The surface this nanobody covered is a mixed one, where two helices, a pair of loops and some exposed strands bring together aromatic rings, prolines and many acidic side chains. It belongs to the divalent-cation tolerance protein CutA from an unclassified Thermococcus. Every structure and outcome described here was computed, so each is a prediction and none is a measurement.

The target sequence: MEAVLVYTTFPDWESAKKIAREILERKLAVCANMREHEALYWWEDEIKEEKEVGVFFKTEVSKWKDLRNALLELHPYETPMISRIDLDKLNREYSEWMARVLFG

The starting nanobody: QVQLQESGGGLVQPGGSLRLSCAASGSIFSRVAMGWYRQPPGKQREWVATIKTSGITLYADSVKGRFAISRDNAKNTVYLQMNDLKPEDTAVYYCNAFITLFKSWGQGTQVTVSS

Predicted structure:
């Protein structure tokens, strides 16, 4: 059991919640933590400001490719950022719960 | 820069149909996801539909099966075919273009569903 987080951002709460629910229904992750944030970013020689909803999916490394591919298909952005963050250690009872949801 | 102009709104009876159009200016139309949002009276703007450059379409649950989004890259235009319209579909409809974090919005077109 190698737990990972998968991070991506959405343009609004409705797309974030809808897509997160779909990912969980497919058993590609056990949990989605969602937070609104402001982003500053370069666009055509200007710094622009936008609000987004960031989502951390809690999953297992063996689900990474399928989760990434599902997100690429479903994502409202044409070129979303989708990143895997490896977890060094996870408490045993939580890890066991994740395994039961994903594999059990 | 991308500029977006919606058209095709109007007054329609419940059960009726409308087709919204959104004309885009700019060279990047064929490389962006296009979509529609709407703002009902007195409510916040809500997502309606998205079409990716791959042709994948995504819909809000409230419109799935009744609305169809499409795009014509040769005309730099996205369409929203709205069928079986209901009073709760009354809103200003906004076209949008998304790529990474970039968001662009049109001016909006009014759709009113009333008997």
């Amino acid at each position: 059991m190698e737990a990972v987080l998968v991070y991506t951002t959405f343009p609004d709460w409705e797309s974030a919640k809808k897509i997160a629910r779909e990912i969980l229904e497919r058993k590609l992750a056990v949990c989605a933590n969602m937070r609104e944030h402001e982003a500053l970013y370069w666009w055509e020689d200007e710094i622009k400001e936008e609000k987004e909803v960031g989502v951390f999916f809690k999953t297992e490394v063996s689900k990474w490719k399928d989760l990434r591919n599902a997100l690429l298909e479903l994502h409202p952005y044409e070129t979303p950022m989708i990143s895997r963050i490896d977890l060094d250690k996870l408490n045993r009872e939580y890890s066991e719960w994740m395994a039961r949801v994903l594999f059990g | 820069q991308v500029q977006l102009q919606e058209s095709g709104g109007g007054l329609v009876q419940p059960g009726g149909s409308l087709r919204l159009s959104c004309a885009a200016s700019g060279s990047i139309f064929s490389r962006v996801a296009m979509g529609w949002y709407r703002q009902p009276p007195g409510k916040q703007r809500e997502w309606v539909a998205t079409i990716k450059t791959s042709g994948i379409t995504l819909y809000a649950d409230s419109v799935k099966g009744r609305f169809a989004i499409s795009r014509d890259n040769a005309k730099n235009t996205v369409y929203l075919q709205m069928n079986d319209l209901k009073p709760e579909d009354t809103a200003v409809y906004y076209c949008n273009a998304f790529i990474t974090l970039f968001k662009s919005w049109g001016q909006g077109t009014q759709v009113t569903v009333s008997s």

Residues are numbered sequentially along each chain, without an antibody numbering scheme. A script chose the substitutions, and each variant was built on and compared with the incumbent, the best design up to that point.

When L58I was applied, predicted binding stayed about the same. Leu58, in the binder's CDR2, had rested against the target's helical Leu74. Isoleucine kept that contact and also reached the target's Lys18, but the added packing brought no clear benefit, and the starting design remained the incumbent.

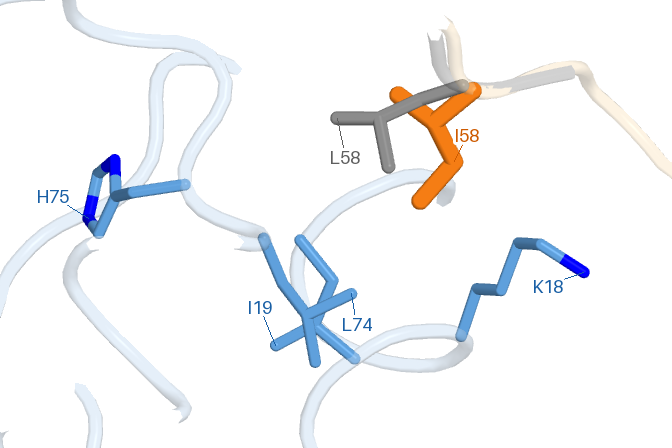
L58I near target Lys18 and Leu74, with the old side chain gray, the new one orange and target residues blue, as in all the close-ups. These views use one predicted model apiece and draw its polar contacts as dashes; only those that persist from model to model count as bonds in the text.

Following K52L, the modelled complex was far less stable. Lys52 in CDR2 had hydrogen-bonded to the backbone of the target's Leu72 and His75, where a helix gives way to a loop. Exposed carbonyls at the end of a helix suit a positively charged amine, and leucine has nothing to offer them. The variant had no dependable placement on the target and was dropped.

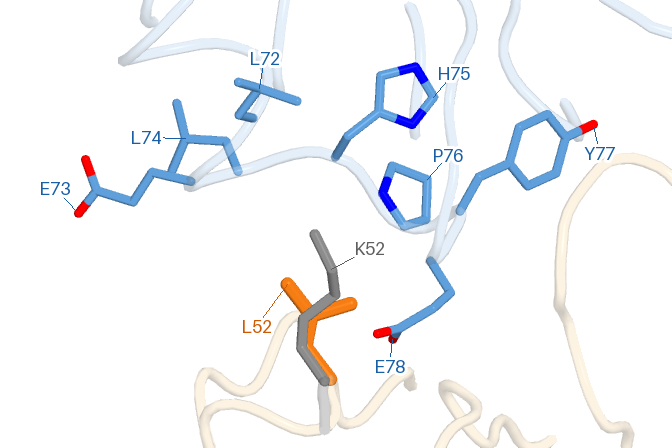
K52L beside the target stretch from Leu72 to Glu78.

Given I28L+F98V+K103D, the binder was predicted to bind far worse. Ile28 in CDR1 had only grazed target Trp43, while Phe98 in CDR3 had lain against target Pro11 and Tyr77. The binder's Lys103 had formed a salt bridge with target Glu50 and hydrogen bonds to the backbone of Pro11 and Lys51. Aspartate there could plausibly repel Glu50, but with three changes and no reliable pose, the cause stayed open.

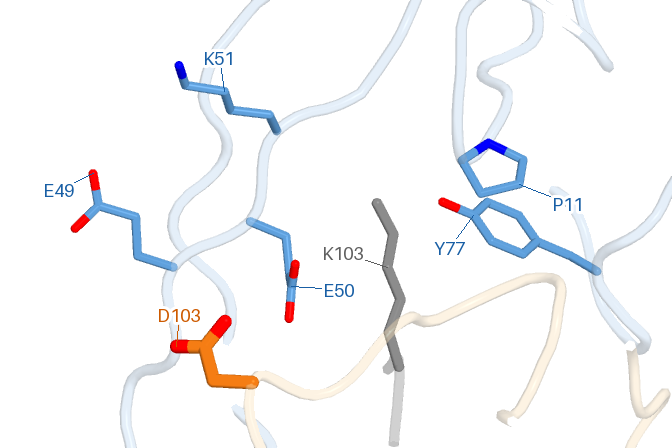
K103D laid onto the earlier design's pose, near target Pro11, Glu50 and Lys51.

K52Y was flagged for a large predicted loss of affinity, with no trustworthy binding geometry. Tyrosine can donate a hydrogen bond, but its rigid, uncharged ring is a poor stand-in for a flexible lysine. Together with the leucine result, this suggested that the backbone of target Leu72 and His75 needed the reach and charge of the binder's Lys52.

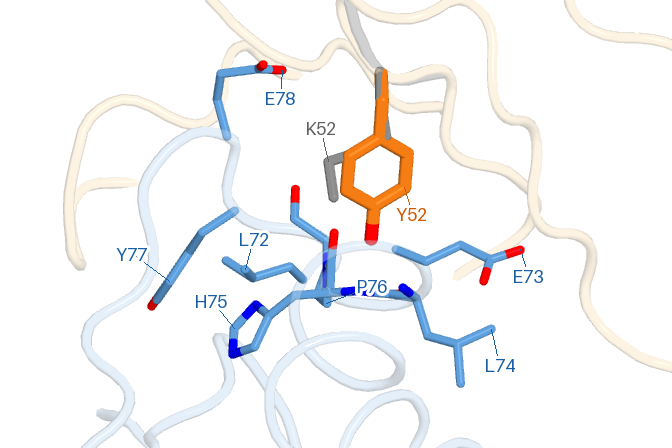
K52Y laid onto the earlier design's pose, beside target residues Leu72 to Glu78.

Under T53V, computed binding was essentially unaffected. Thr53 in CDR2 had packed against target Glu78 and hydrogen-bonded to it through both backbone and side chain. Valine, similar in shape but lacking the hydroxyl, kept the packing and the backbone bond. The hydroxyl therefore looked dispensable, though the incumbent stayed as it was.

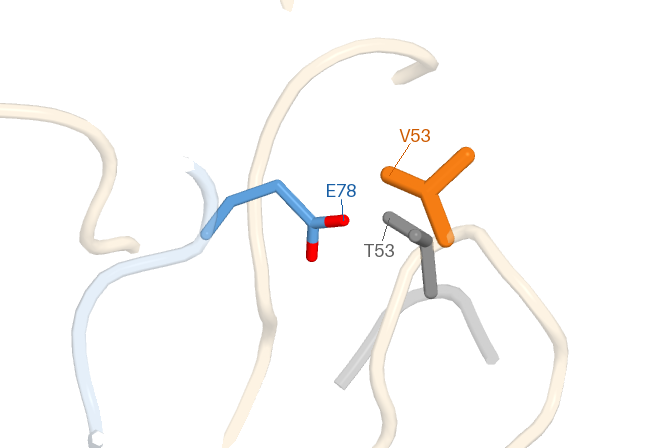
T53V next to target Glu78.

With L58W in place, the binder appeared to match the incumbent in predicted binding. Where leucine had touched only target Leu74, tryptophan spread across Lys18, Glu22 and Leu74 and hydrogen-bonded to the Leu74 backbone. This part of the interface evidently had room for a large ring without rewarding it, and leucine stayed.

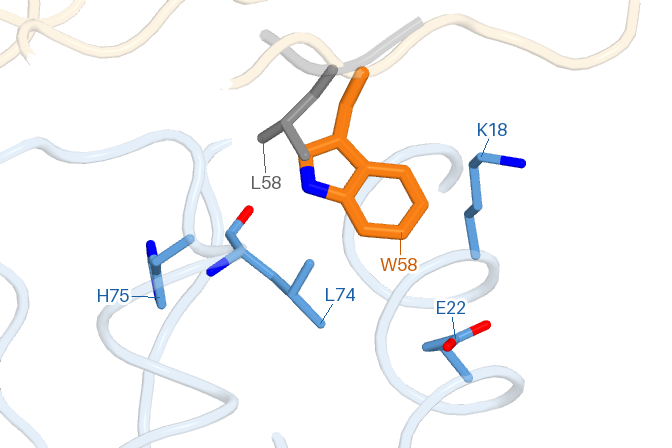
L58W among target Lys18, Glu22, Leu74 and His75.

When F98H was applied, the modelled interaction held at about the same strength. Histidine lay against target Pro11 and Tyr77, just as the binder's phenylalanine had. A smaller, more polar ring could apparently do the same job, and the substitution was not carried forward.

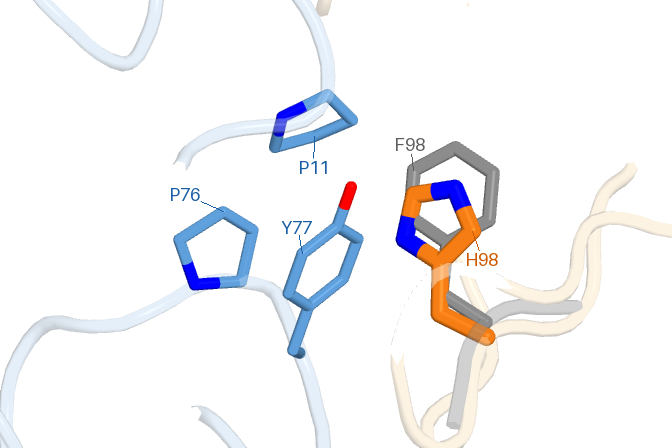
F98H beside target Pro11, Pro76 and Tyr77.

Following Y59N, the predicted complex was about equally stable. Tyr59 in CDR2 had been on the fringe of the interface, just brushing target Lys18. The asparagine variant made a hydrogen bond to Lys18, but through the binder's backbone, so the side chain itself seemed to matter little. The incumbent stood.

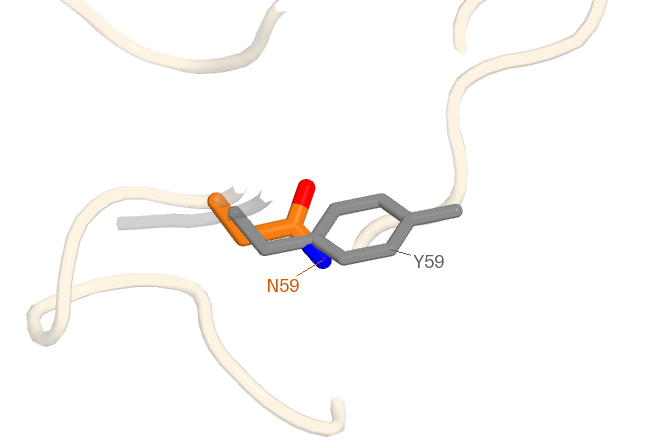
Y59N, with no target residue close enough to be drawn.

Given T50V+L58D+F102V, the binder was expected to bind worse. In CDR2, Thr50 had lightly touched target Pro76 and Leu58 had met Leu74, while Phe102 in CDR3 had leaned on target Trp43 and Lys48. Putting a charge beside a leucine could have hurt, as could shrinking an aromatic contact. The variant's pose was too uncertain to tell, and all three substitutions were discarded.

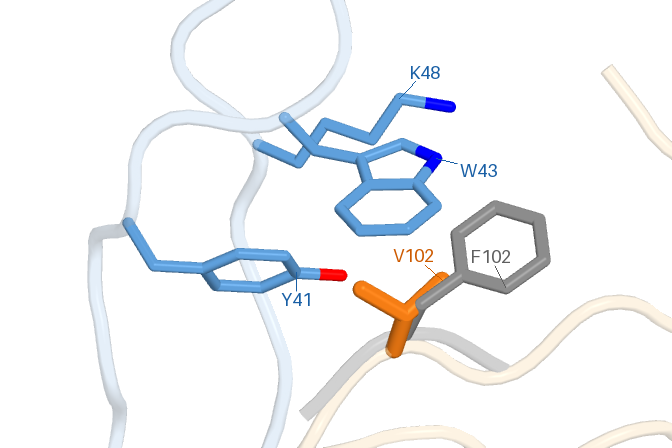
F102V near target Tyr41, Trp43 and Lys48.

L101Q was flagged for a predicted gain in affinity. Leu101 in CDR3 had packed on Tyr41 and Glu52 in the target's strands, with a backbone hydrogen bond to Tyr41. Glutamine retained only the Tyr41 packing, so the contacts did not explain the gain, although a polar amide may be more comfortable than leucine near a glutamate. This variant became the incumbent.

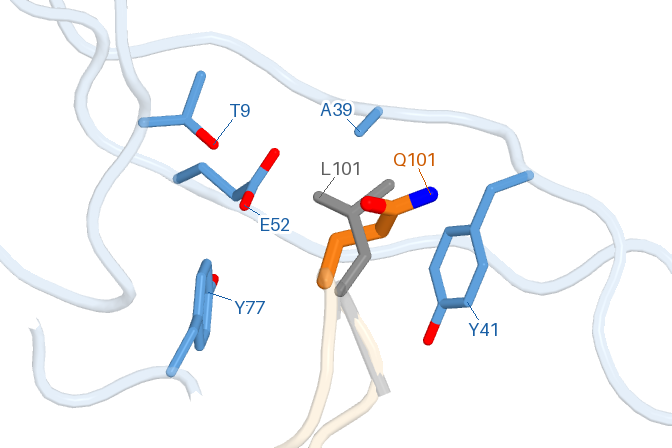
L101Q near target Tyr41, Glu52 and Tyr77.

Under T53V+F102L+K103G, predicted binding was better, and the nanobody shifted on the target. Val53 again held target Glu78 without a hydroxyl. Phe102 had lain against target Tyr41, Trp43 and Lys48, whereas Leu102 settled against Pro11, Glu50 and Tyr77 and made a backbone hydrogen bond to Tyr41. Gly103 gave up the lysine's contacts, and its backbone bonded to target Lys48. The salt bridge to target Glu50 passed to the binder's framework Arg45.

Glycine's flexibility may have let leucine move into the space lysine had left. T53V had been neutral alone, which pointed toward the CDR3 pair, but neither member was isolated. All three were carried forward.

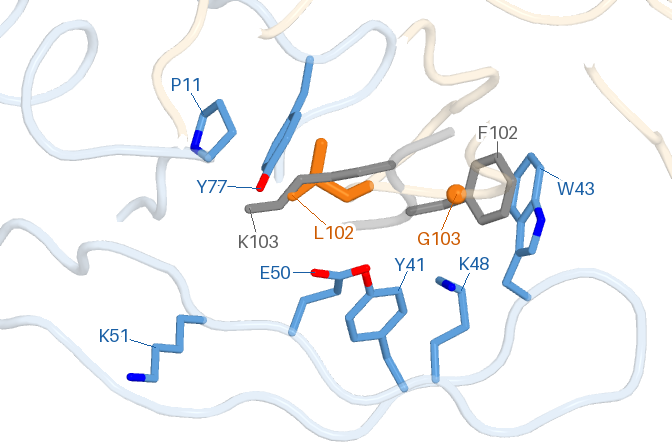
F102L and K103G among target Pro11, Tyr41, Trp43, Lys48, Glu50 and Tyr77.

With F98N in place, the binder was predicted to outbind the incumbent. In the shifted pose, Phe98 had packed on target Pro76 and Tyr77. Asparagine kept the Tyr77 contact and hydrogen-bonded to the backbone of Pro76 and Glu78, while the binder's Ile28 and Ser104 came to rest on target Trp43. A short amide probably suited this loop's exposed backbone, which histidine had not engaged in the earlier pose. Asn98 joined the incumbent.

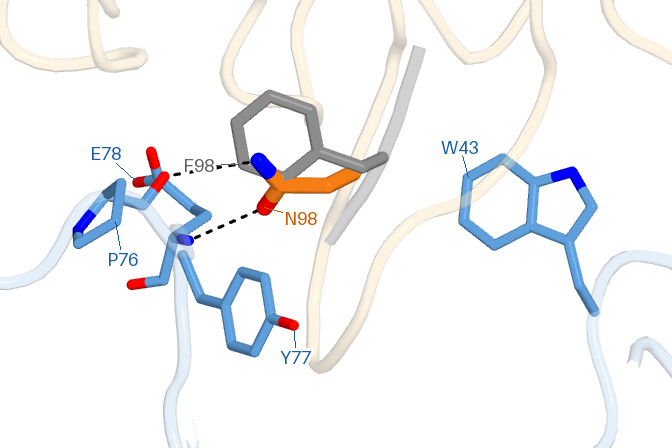
F98N beside target Pro76, Tyr77 and Glu78.

When T50L was applied, the modelled interaction weakened sharply. Leucine touched target Pro76 as threonine had, but the binder's framework loosened its hold: Tyr37 left target Pro11, and Trp47 lost both its backbone bond to Asp12 and its packing on Ser15. The larger side chain may have wedged the two surfaces apart. Thr50 was kept.

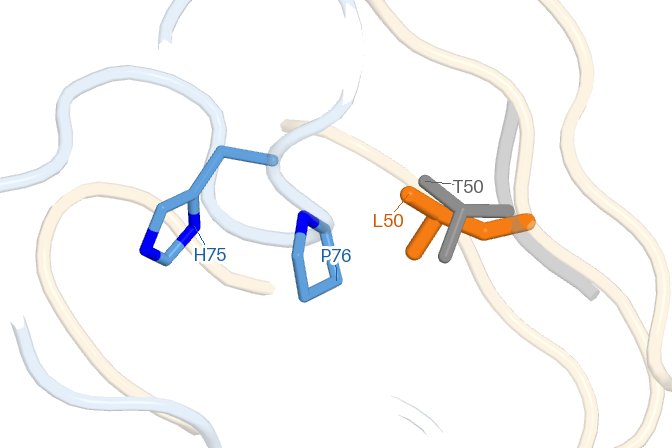
T50L next to target His75 and Pro76.

Following N98G+I99L+G103K, the computed complex was much less stable. Gly98 lost asparagine's hydrogen bonds to the target loop. Leu99 preserved the backbone pairing with target Glu78 and Thr79 but lost isoleucine's packing on Trp43. The restored Lys103 returned to target Pro11 and Glu50 without its old salt bridge, and the framework contacts rearranged. Any of these could have contributed, and none was adopted.

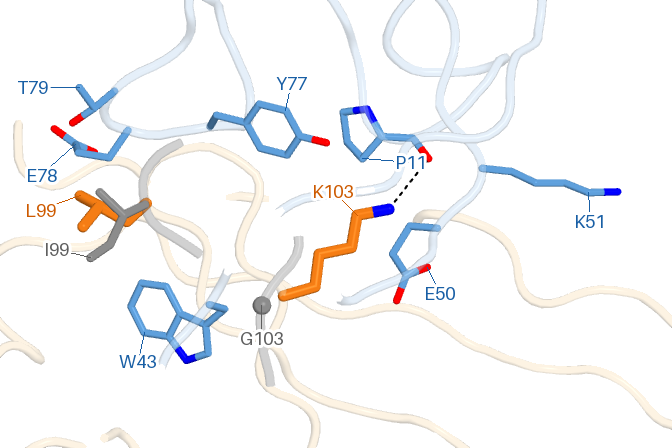
I99L and G103K near target Pro11, Trp43, Glu50, Glu78 and Thr79.

Given R31L, the binder was expected to bind much as before. Arg31 in CDR1 had only skimmed target Glu78, and leucine did likewise. Despite the opposite charges, the arginine had formed no salt bridge, which probably explained why removing it cost so little. The incumbent was unchanged.

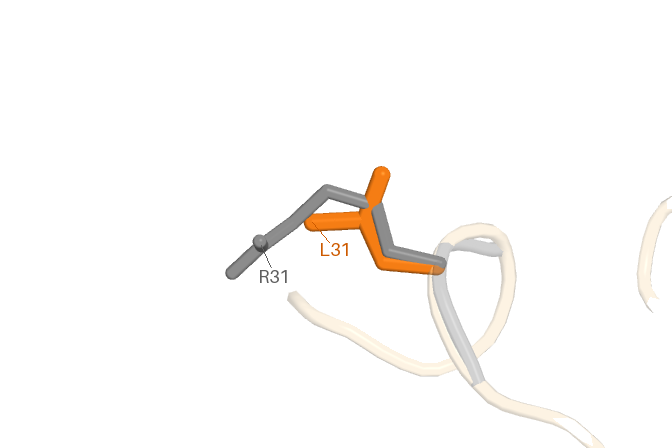
R31L, with no target residue near enough to be drawn.

T100Q was flagged as roughly neutral for predicted affinity. Thr100 in CDR3 had packed on target Thr79, while the longer glutamine made only glancing contact with Tyr77, Thr79 and Pro80. The binder's Ser104 also lost its packing on target Trp43. Neither change seemed to count for much, and threonine stayed.

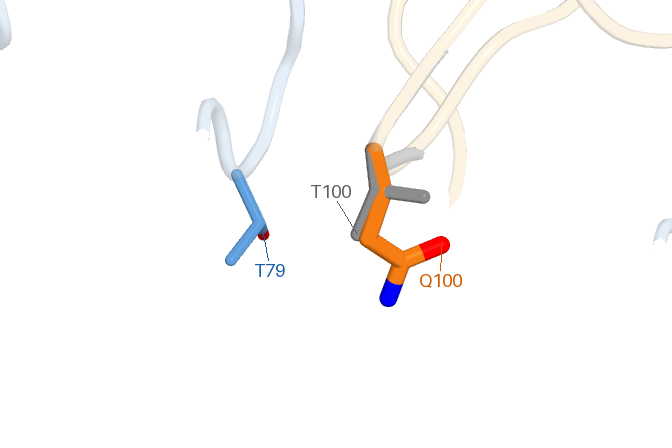
T100Q beside target Thr79.

Under L58R+L102Y+S104W, predicted binding was far worse. Arg58 kept the contact with target Leu74 and added a salt bridge to Glu73. Trp104 packed on target Trp43 and Glu44, trading serine's hydrogen bond to Trp43 for one to Glu44. Tyr102, however, held only target Glu50, losing leucine's contacts with Pro11, Tyr77 and Tyr41, and the binder's Lys64 came close to the like-charged target Lys18. Too much bulk in CDR3 was a plausible cause, though the combination could not establish it.

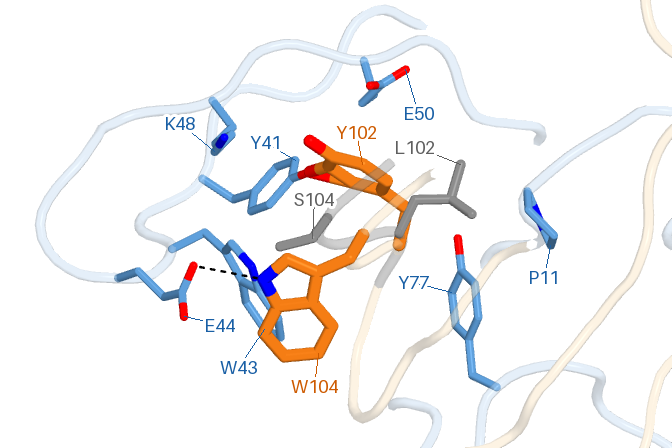
L102Y and S104W near target Pro11, Tyr41, Trp43, Glu44, Glu50 and Tyr77.

The best design overall was the incumbent established by F98N, carrying T53V+F98N+L101Q+F102L+K103G. Its predicted binding was far better than that of the starting nanobody, and its interface was modelled with confidence.

The final sequence: QVQLQESGGGLVQPGGSLRLSCAASGSIFSRVAMGWYRQPPGKQREWVATIKVSGITLYADSVKGRFAISRDNAKNTVYLQMNDLKPEDTAVYYCNANITQLGSWGQGTQVTVSS

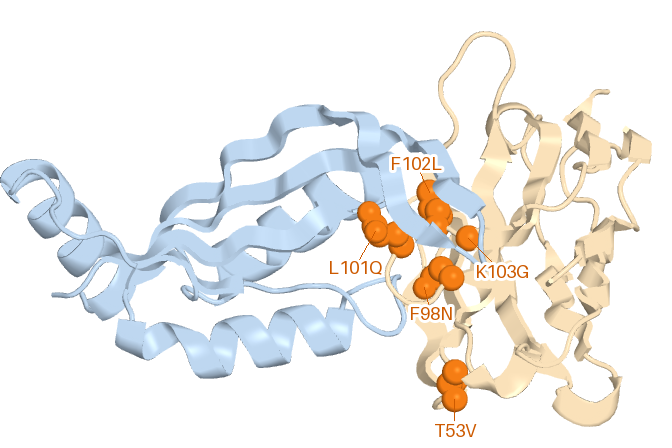
The whole final complex, with the target pale blue, the binder pale orange and the side chains that differ from the start shown as orange spheres.

For this target, the predictions favored a binder that satisfied the exposed backbone from target Leu72 to Thr79. That meant lysine at binder position 52 for the helix end, a short amide at 98 for the loop, and backbone pairing from Ile99, whose side chain also met target Trp43. Further along CDR3, they favored glutamine at 101, which in the final model packed on target Tyr41 and hydrogen-bonded to Glu52. Leucine at 102 and glycine at 103 were favored as part of one combination, with the leucine against target Pro11 and Tyr77.

The binder's framework supplied further support, with Tyr37 on target Pro11, Trp47 on Ser15 and Pro76, and salt bridges from Arg45 to Glu50 and from Asp61 to Lys18. Binder positions 31, 53, 59 and 100 tolerated the single substitutions tried, and 58 accepted other hydrophobic side chains without benefit. The predictions weighed most clearly against replacing Lys52 or enlarging Thr50 to leucine and, less certainly, against crowding positions 102 and 104 with aromatic rings. They rewarded side chains that fitted the chemistry and space available, while extra contact alone did little.